Student: The target is a minor tail protein from Fromanvirus, possibly just one domain of it: MEEYDFALRYEGRMEPEGPWIEVLVPATSLEEAQAGYDLSLPTMEGNENLRNLEVVYTPKIKWSVWPQ

The starting design is an antibody Fv: VH: EVQLLESGGGLEQPGGSLRLSCVVSGFTISDFHMNWVRQAPGKGLEWVAIIPKGTNNRYHADSVKGRFTISRDDSKNTLFLQMNNLRAEDTAVYYCTTGGFGTGDDYYDFWGQGTLVTVSS VL: DIVMTQSPLSLPVSPGEPASISCRSTQSLLLLFEEHLDWYLQKPGQSPQLLIYLASKRYSGVPDRFSGSGSGTYFTLKISRVEAEDFGVYYCVQTVQLPFTFGQGTKLEIK

This is the structural model for those sequences.
Amino acid sequence: MEEYDFALRYEGRMEPEGPWIEVLVPATSLEEAQAGYDLSLPTMEGNENLRNLEVVYTPKIKWSVWPQ
Amino acid sequence: EVQLLESGGGLEQPGGSLRLSCVVSGFTISDFHMNWVRQAPGKGLEWVAIIPKGTNNRYHADSVKGRFTISRDDSKNTLFLQMNNLRAEDTAVYYCTTGGFGTGDDYYDFWGQGTLVTVSS
Amino acid sequence: DIVMTQSPLSLPVSPGEPASISCRSTQSLLLLFEEHLDWYLQKPGQSPQLLIYLASKRYSGVPDRFSGSGSGTYFTLKISRVEAEDFGVYYCVQTVQLPFTFGQGTKLEIK
């Protein structure tokens, strides 16, 4: 059972001097996120308008009952 | 000249095993995304497995996960598919292919002619 | 998994007529500012061959009568004037995430 949510994260810009935009692509598992990274990484090397490709994660949200 | 030559297909019983080979000439397989794609008789195309360019990571379709294993021998420039615990639904022509993955000028469309795997009782 | 749905599944056409094939995905195919949708033709008895990659780019050697368009979840392949060598089964495929998934195919056949 996974204790985390995973995503593929990168930054892109529409033009060479434009602002960088962060993009988060949710994944259903670490394997899916890693596969996305592996497929995307070679593309990054040839494009100056893309950067900071990473697999990222966060603990799953846990809700607690508010004490009355 | 680019060639992808699949072999190892044939007739097997359910529960049996086969090993497919794809011998490549004209390019270095570790420089490309290398896939297996299959096509059941009279049906459409189904992706089976990939080793992404520049990695030793292997990814498989859920329908074959745990039964099939993609692998690569760089010294022989050969891609393999080890197929264990075969089922009737695995009956298909199996293609070795780069697919058309990538961006810009990196798109290369190389396919073998395919090798037929038949699984029947 | 991303489901790819092609329409129509069979397309009878006379040579010289235009043809249009659509492909719809259950989620966006946008990644790295590209639409990860490719079009293939499989002629009888042959391996698939790439026509269009990244939604709209013609692969090397593909005639300019083939064009692709679309974004997000809806994509179209058009043939401006069908030639004899164009008959066969056309597939779209998404390559935005694993598993890569193909449409069901559209059989372009002589009317």
């Amino acid at each position: 059972m996974e204790e985390y949510d995973f995503a593929l994260r990168y930054e892109g810009r529409m033009e060479p001097e434009g602002p960088w935009i962060e993009v988060l692509v949710p994944a259903t598992s670490l394997e899916e996120a890693q596969a996305g990274y592996d497929l995307s990484l070679p593309t990054m090397e040839g494009n100056e308008n893309l950067r900071n490709l990473e697999v990222v994660y966060t603990p799953k949200i846990k809700w607690s009952v508010w004490p009355q | 000249e680019v060639q992808l030559l699949e072999s190892g297909g044939g007739l097997e019983q359910p529960g049996g095993s086969l090993r497919l080979s794809c011998v490549v000439s004209g390019f270095t397989i570790s420089d490309f995304h290398m896939n297996w794609v299959r096509q059941a008789p009279g049906k459409g195309l189904e992706w089976v497995a990939i080793i992404p360019k520049g990695t030793n990571n292997r990814y498989h379709a859920d329908s074959v996960k745990g039964r099939f294993t993609i692998s690569r021998d760089d010294s022989k420039n050969t891609l393999f598919l080890q197929m264990n615990n075969l089922r009737a639904e695995d009956t298909a022509v199996y293609y070795c292919t780069t697919g058309g993955f990538g961006t810009g000028d990196d798109y290369y469309d190389f396919w073998g002619q395919g090798t037929l795997v038949t699984v029947s009782s | 998994d991303i489901v790819m749905t092609q329409s129509p599944l069979s397309l009878p056409v006379s040579p010289g007529e235009p043809a249009s094939i659509s492909c719809r995905s259950t989620q966006s195919l946008l990644l790295l500012f590209e639409e990860h949708l490719d079009w293939y033709l499989q002629k009888p008895g042959q391996s698939p061959q790439l026509l269009i990659y990244l939604a709209s780019k013609r692969y090397s050697g593909v005639p300019d009568r083939f064009s692709g368009s679309g974004s997000g979840t809806y994509f179209t392949l058009k043939i401006s004037r069908v030639e004899a060598e164009d008959f066969g089964v056309y597939y779209c495929v998404q390559t935005v995430q694993l598993p890569f998934t193909f449409g069901q195919g559209t059989k372009l056949e002589i009317k």

How does it sit?

Tutor: Binder residues carry HC or LC, for heavy or light chain, and are numbered sequentially along each chain; unprefixed residues are the target's. HC CDR-H2 lies along a target helix around D38, while HC H33, LC L98 and LC F100 gather around L39. LC CDR-L1 reaches the strand carrying Y10 and nearby loops. Every structure and outcome here comes from computer prediction, with no experimental confirmation.

Student: LC F33 rests against G12, R13, M14 and L50, and LC F100 against L39. Will LC F33Y/F100K let the binder engage the target more strongly?

Tutor: No, less strongly, the prediction says. The tyrosine keeps those neighbors and hydrogen-bonds to the R13 backbone, but the lysine makes no lasting contact. Losing nonpolar cover over L39 is a plausible cause, though the two mutations aren't separated.

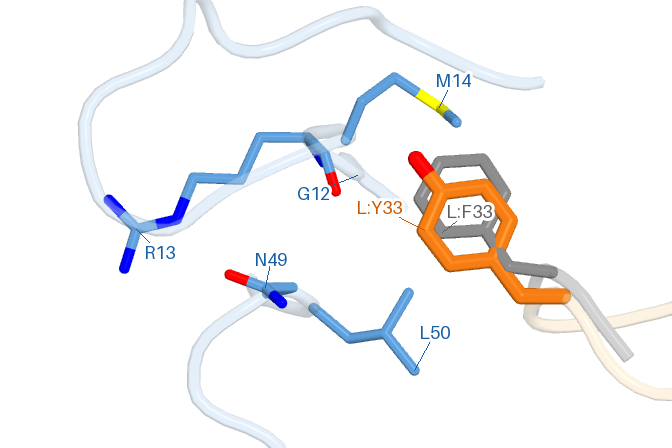
LC F33Y near target G12, R13, M14 and L50, with the old side chain gray, the new one orange and target residues blue. Each close-up shows one of several predicted models, with close polar atoms joined by dashes; the discussion ignores those that don't recur across predictions.

Student: HC P52 sits against D38 and L39. Does HC P52K compromise binding relative to the parent sequence, our best so far?

Tutor: Yes, severely in the model, which cannot place the variant reliably. A long, charged side chain may not fit where compact proline does, even with an acid nearby.

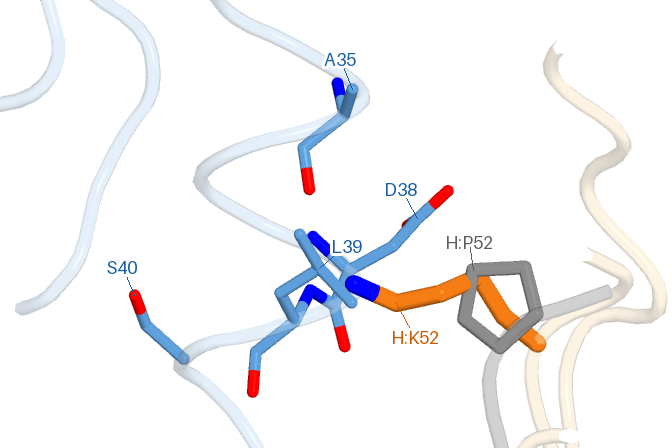
HC P52K laid onto the earlier pose, beside target A35, D38, L39 and S40.

Student: HC G102, in CDR-H3, has no consistent contact. Is HC G102V likely to hurt the interaction?

Tutor: No, predicted binding stays about the same. The valine only grazes T43, while HC T103 loses its contact there.

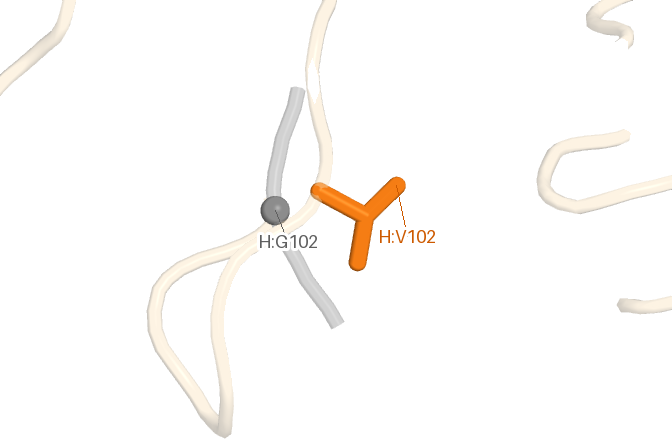
HC G102V, with no target residue close enough to draw.

Student: HC Y59 lies along E31, A35 and D38, hydrogen-bonding to D38, and HC T103 touches T43. Tell me whether HC Y59T/T103L leaves binding better or worse.

Tutor: Much worse, as modelled, with no trustworthy placement. Threonine probably can't span the helix as tyrosine does, but the leucine may share the blame.

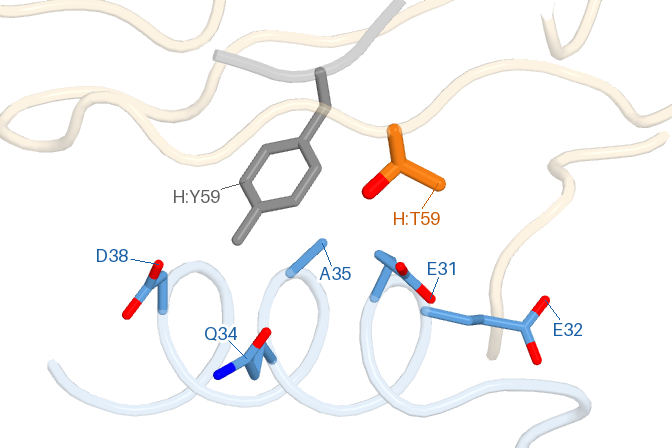
HC Y59T near target E31, A35 and D38.

Student: HC N57 hydrogen-bonds to D38. After HC N57R, does the binder hold on more or less avidly?

Tutor: Apparently neither; computed binding is about unchanged. Arginine forms a salt bridge with D38 and leans on Q34, and HC Y59 gains a hydrogen bond to the A35 backbone. An exposed ion pair may barely repay the cost of shedding water. The parent keeps its asparagine.

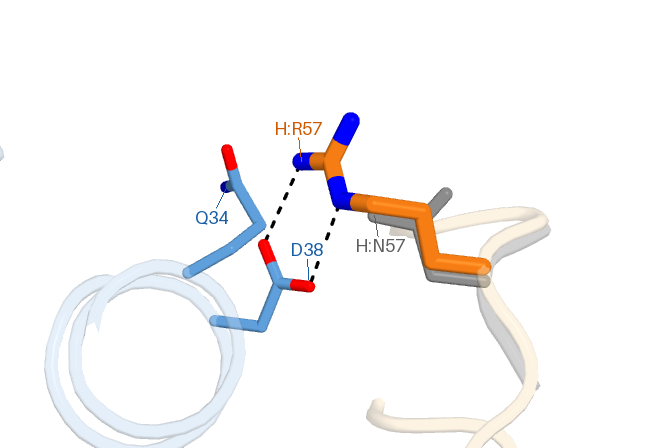
HC N57R beside target Q34 and D38.

Student: LC L32 nestles among Y10, S40, T43 and L50, with a backbone hydrogen bond to Y10. Hypothetically, would LC L32I with HC N57T, again replacing that D38 partner, make binding worse or better?

Tutor: Far worse, by prediction, and the pose is uncertain. Isoleucine branches next to the backbone and might fit poorly, or threonine might fall short of D38.

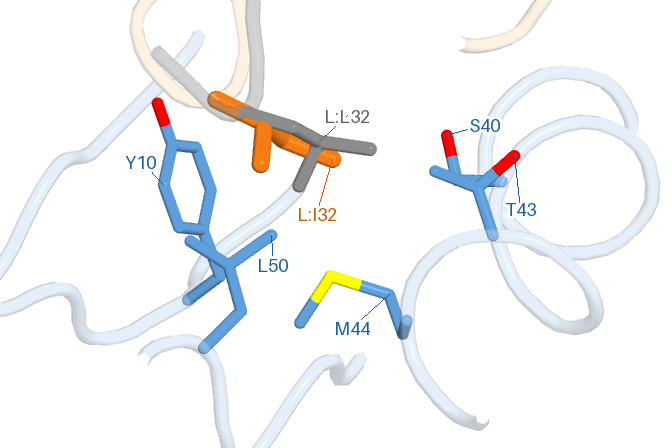
LC L32I among target Y10, S40, T43, M44 and L50.

Student: HC T55 rests on D38. Will HC T55W strengthen engagement?

Tutor: No, it is expected to weaken it greatly, and no dependable arrangement emerges. The large ring probably crowds the helix.

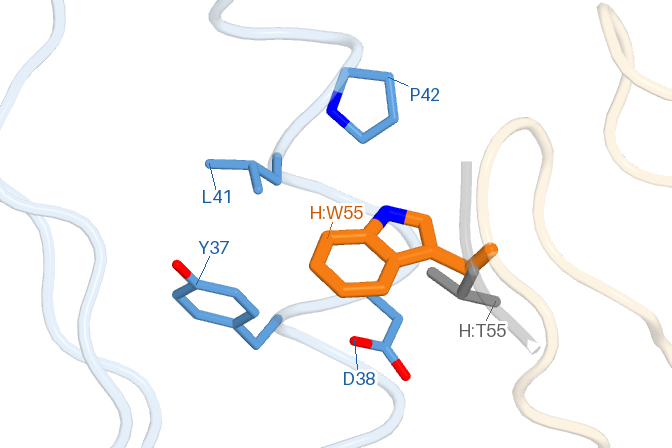
HC T55W near target Y37, D38, L41 and P42.

Student: LC L31 brushes Y10, V25 and S40, beside LC L32 in its niche. Does LC L31D/L32F compromise binding?

Tutor: Yes, predicted binding falls, and the placement is doubtful. Aspartate puts charge by a largely nonpolar patch, and phenylalanine may overfill the niche; either could be responsible.

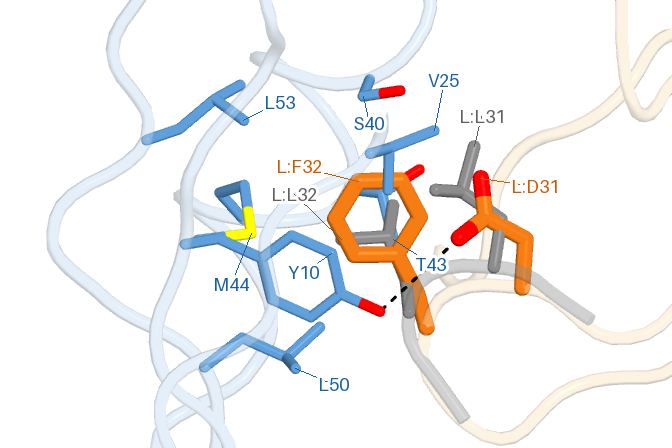
LC L31D/L32F near target Y10, V25, S40, T43 and L50.

Student: LC H36 has no regular contact, and HC N57 still bonds to D38. Is LC H36F with HC N57R likely to hurt?

Tutor: No, it should help, according to the model, and this becomes the parent sequence. Arginine makes its earlier contacts, while phenylalanine just skims T43. HC G102 gains a backbone hydrogen bond to T43 and LC L32 reaches M44, though HC P52 leaves L39 and HC T103 leaves T43. Since arginine alone was neutral, phenylalanine seems to matter, alone or in partnership, perhaps by resettling the loops.

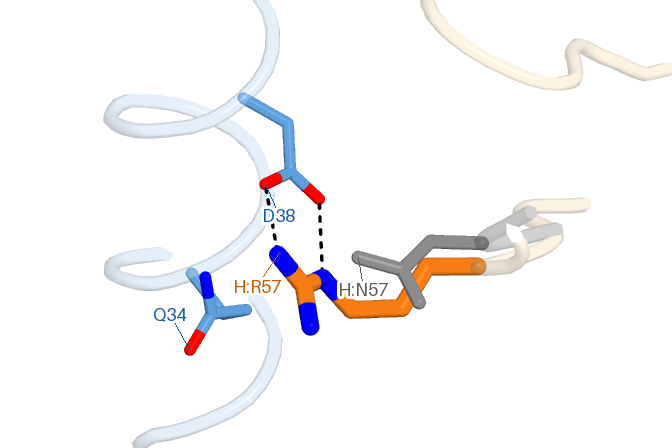
HC N57R, from the paired variant, beside target Q34 and D38.

Student: LC E34 makes no stable contact, and LC Q97 only grazes E32. Does LC E34K/Q97R leave binding better or worse?

Tutor: Better, as computed, and both are carried forward. Lysine settles against T43, arginine lightly touches V25 and E32, and HC K53 gains a salt bridge with E45. Neither new side chain forms an ion pair with the target, but added positive charge may suit this acidic protein.

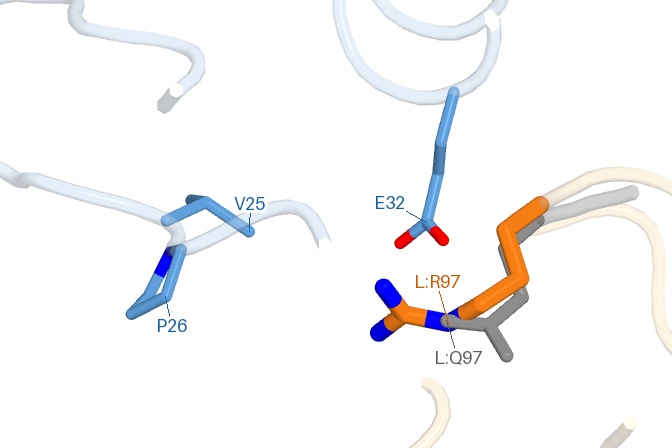
LC Q97R near target V25, P26 and E32.

Student: LC L31 now lies against Y10, and LC F33 against G12, R13 and M14. After LC L31Y/F33M, is binding more or less avid?

Tutor: Much less avid, the model suggests. Tyrosine contacts Y10, V25 and S40 and hydrogen-bonds to S40. Methionine touches G12, R13 and L50 but misses M14, and the HC K53 bridge to E45 disappears. Tyrosine's bulk or the lost phenyl ring could outweigh the added contacts.

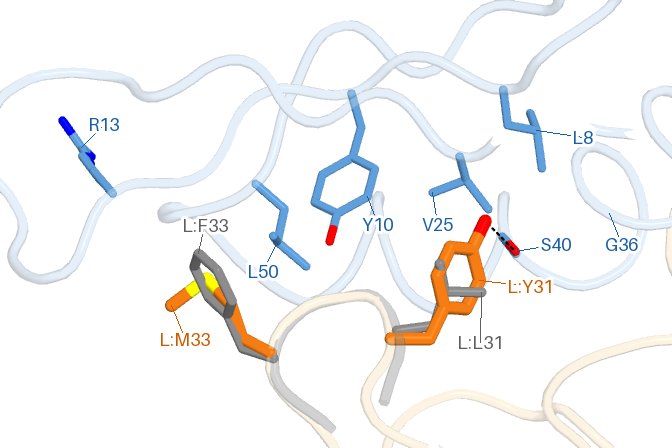
LC L31Y/F33M near target Y10, R13, V25, S40 and L50.

Student: Would LC L31H alone, replacing that leucine against Y10, make binding worse or better?

Tutor: Better, by prediction, giving a new parent sequence. Histidine keeps the Y10 contact and hydrogen-bonds to S40. Tyrosine made that bond too, so histidine may benefit from being smaller, though tyrosine appears only alongside another mutation.

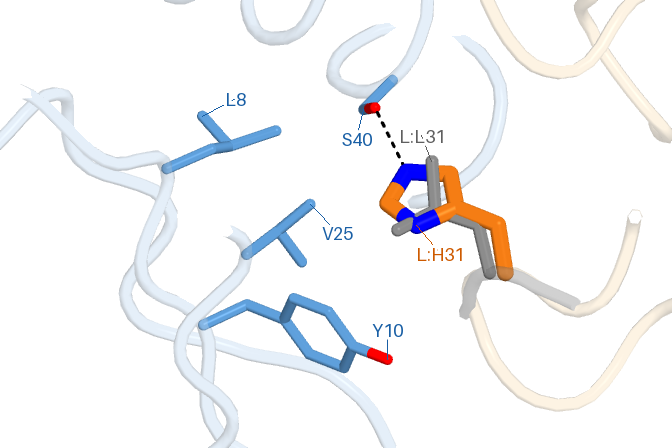
LC L31H near target L8, Y10, V25 and S40.

Student: LC E35 has no lasting contact. Will LC E35Q let the binder engage more strongly?

Tutor: No, about as strongly in the model, so the parent stands. Glutamine also stays clear of the target, suggesting that removing negative charge doesn't help everywhere.

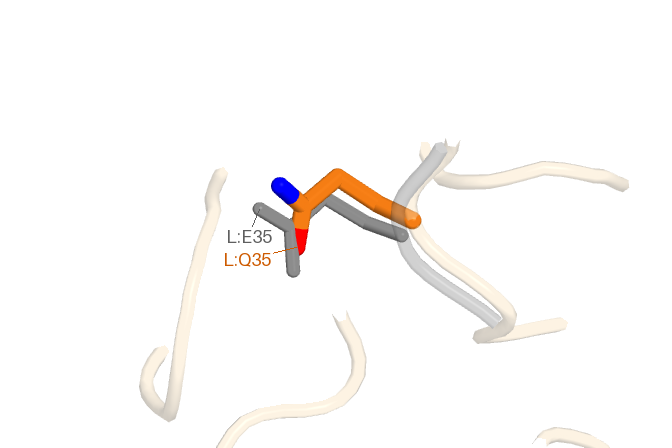
LC E35Q, with no target residue near enough to show.

Student: LC F33 currently covers G12, R13, M14 and L50. Does LC F33I compromise binding?

Tutor: Yes, it is predicted to. Isoleucine retains only L50. A broad, flat ring probably covers this strand and loop in a way that a shorter, branched side chain cannot.

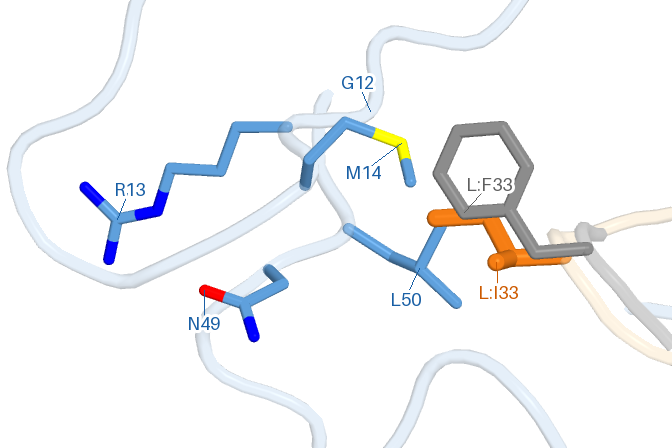
LC F33I near target G12, R13, M14 and L50.

Student: HC G102 now has that backbone hydrogen bond to T43. Is HC G102V likely to hurt in this setting?

Tutor: No, modelled binding is again about level, and glycine stays. Valine loses the bond and brushes P42, so that bond seems dispensable.

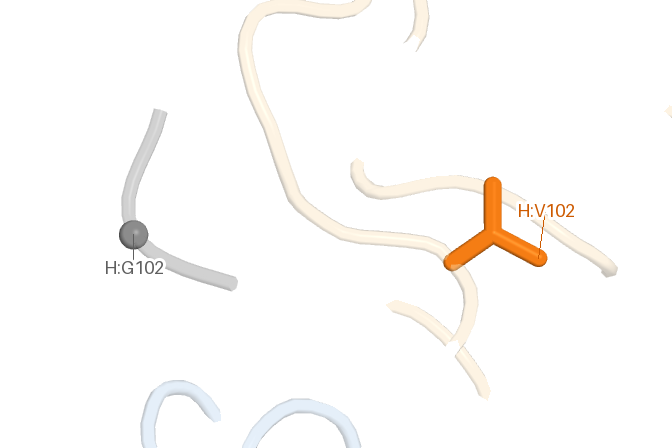
HC G102V, with the old binder laid onto the new pose and no target residue close enough to draw.

Student: HC G99, also in CDR-H3, makes no consistent contact. Does HC G99I leave binding better or worse?

Tutor: Better, as predicted, and it is kept. Isoleucine has no steady contact either, but HC H33 gains a hydrogen bond to the L39 backbone and HC F101 meets P42. Meanwhile HC T55 and HC Y59 no longer press against D38, and HC K65 loses its salt bridge with E31. Replacing flexible glycine may brace the loop in a more useful shape.

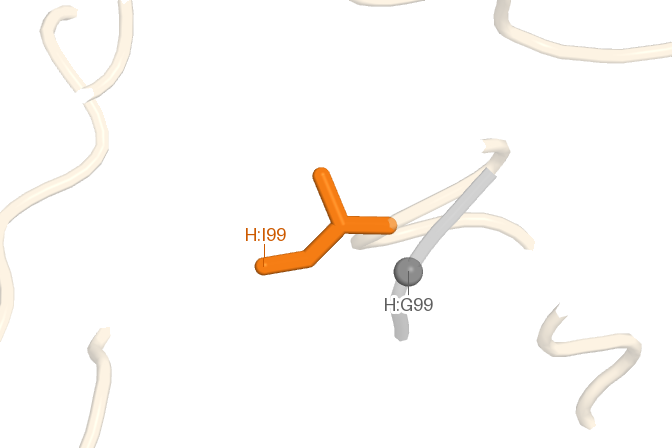
HC G99I, with no target residue within drawing range.

Student: Which design is best overall?

Tutor: That one, with HC N57R/G99I and LC L31H/E34K/H36F/Q97R. It has a confidently modelled interface and is predicted to bind far better than the start: VH: EVQLLESGGGLEQPGGSLRLSCVVSGFTISDFHMNWVRQAPGKGLEWVAIIPKGTNRRYHADSVKGRFTISRDDSKNTLFLQMNNLRAEDTAVYYCTTIGFGTGDDYYDFWGQGTLVTVSS VL: DIVMTQSPLSLPVSPGEPASISCRSTQSLLHLFKEFLDWYLQKPGQSPQLLIYLASKRYSGVPDRFSGSGSGTYFTLKISRVEAEDFGVYYCVQTVRLPFTFGQGTKLEIK

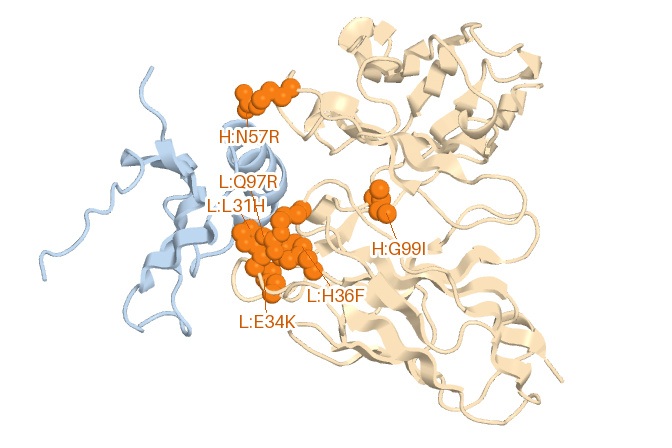
The final complex, with the target pale blue, the binder pale orange and side chains that differ from the start as orange spheres.

Student: What does this target want from a binder?

Tutor: The predictions favor gripping the helical face while covering the neighboring strand. On the helix, HC R57 and HC Y59 give D38 a positive partner and a hydrogen bond. HC H33 and the nonpolar LC L98 and LC F100 surround L39, HC F101 meets P42, and HC K53 pairs with E45. On the strand side, they favor histidine at LC 31 for Y10 and S40, leucine at LC 32, and an aromatic ring at LC 33. HC I99 and LC F36 seem to help indirectly, and the basic pair LC K34 and LC R97 suits the acidic surface.

They disfavor long or bulky replacements at HC 52 and HC 55, and isoleucine at LC 33. With less certainty, since these come from paired mutations, avoid shrinking HC Y59, replacing LC L32, or putting charge at LC 31 or LC 100.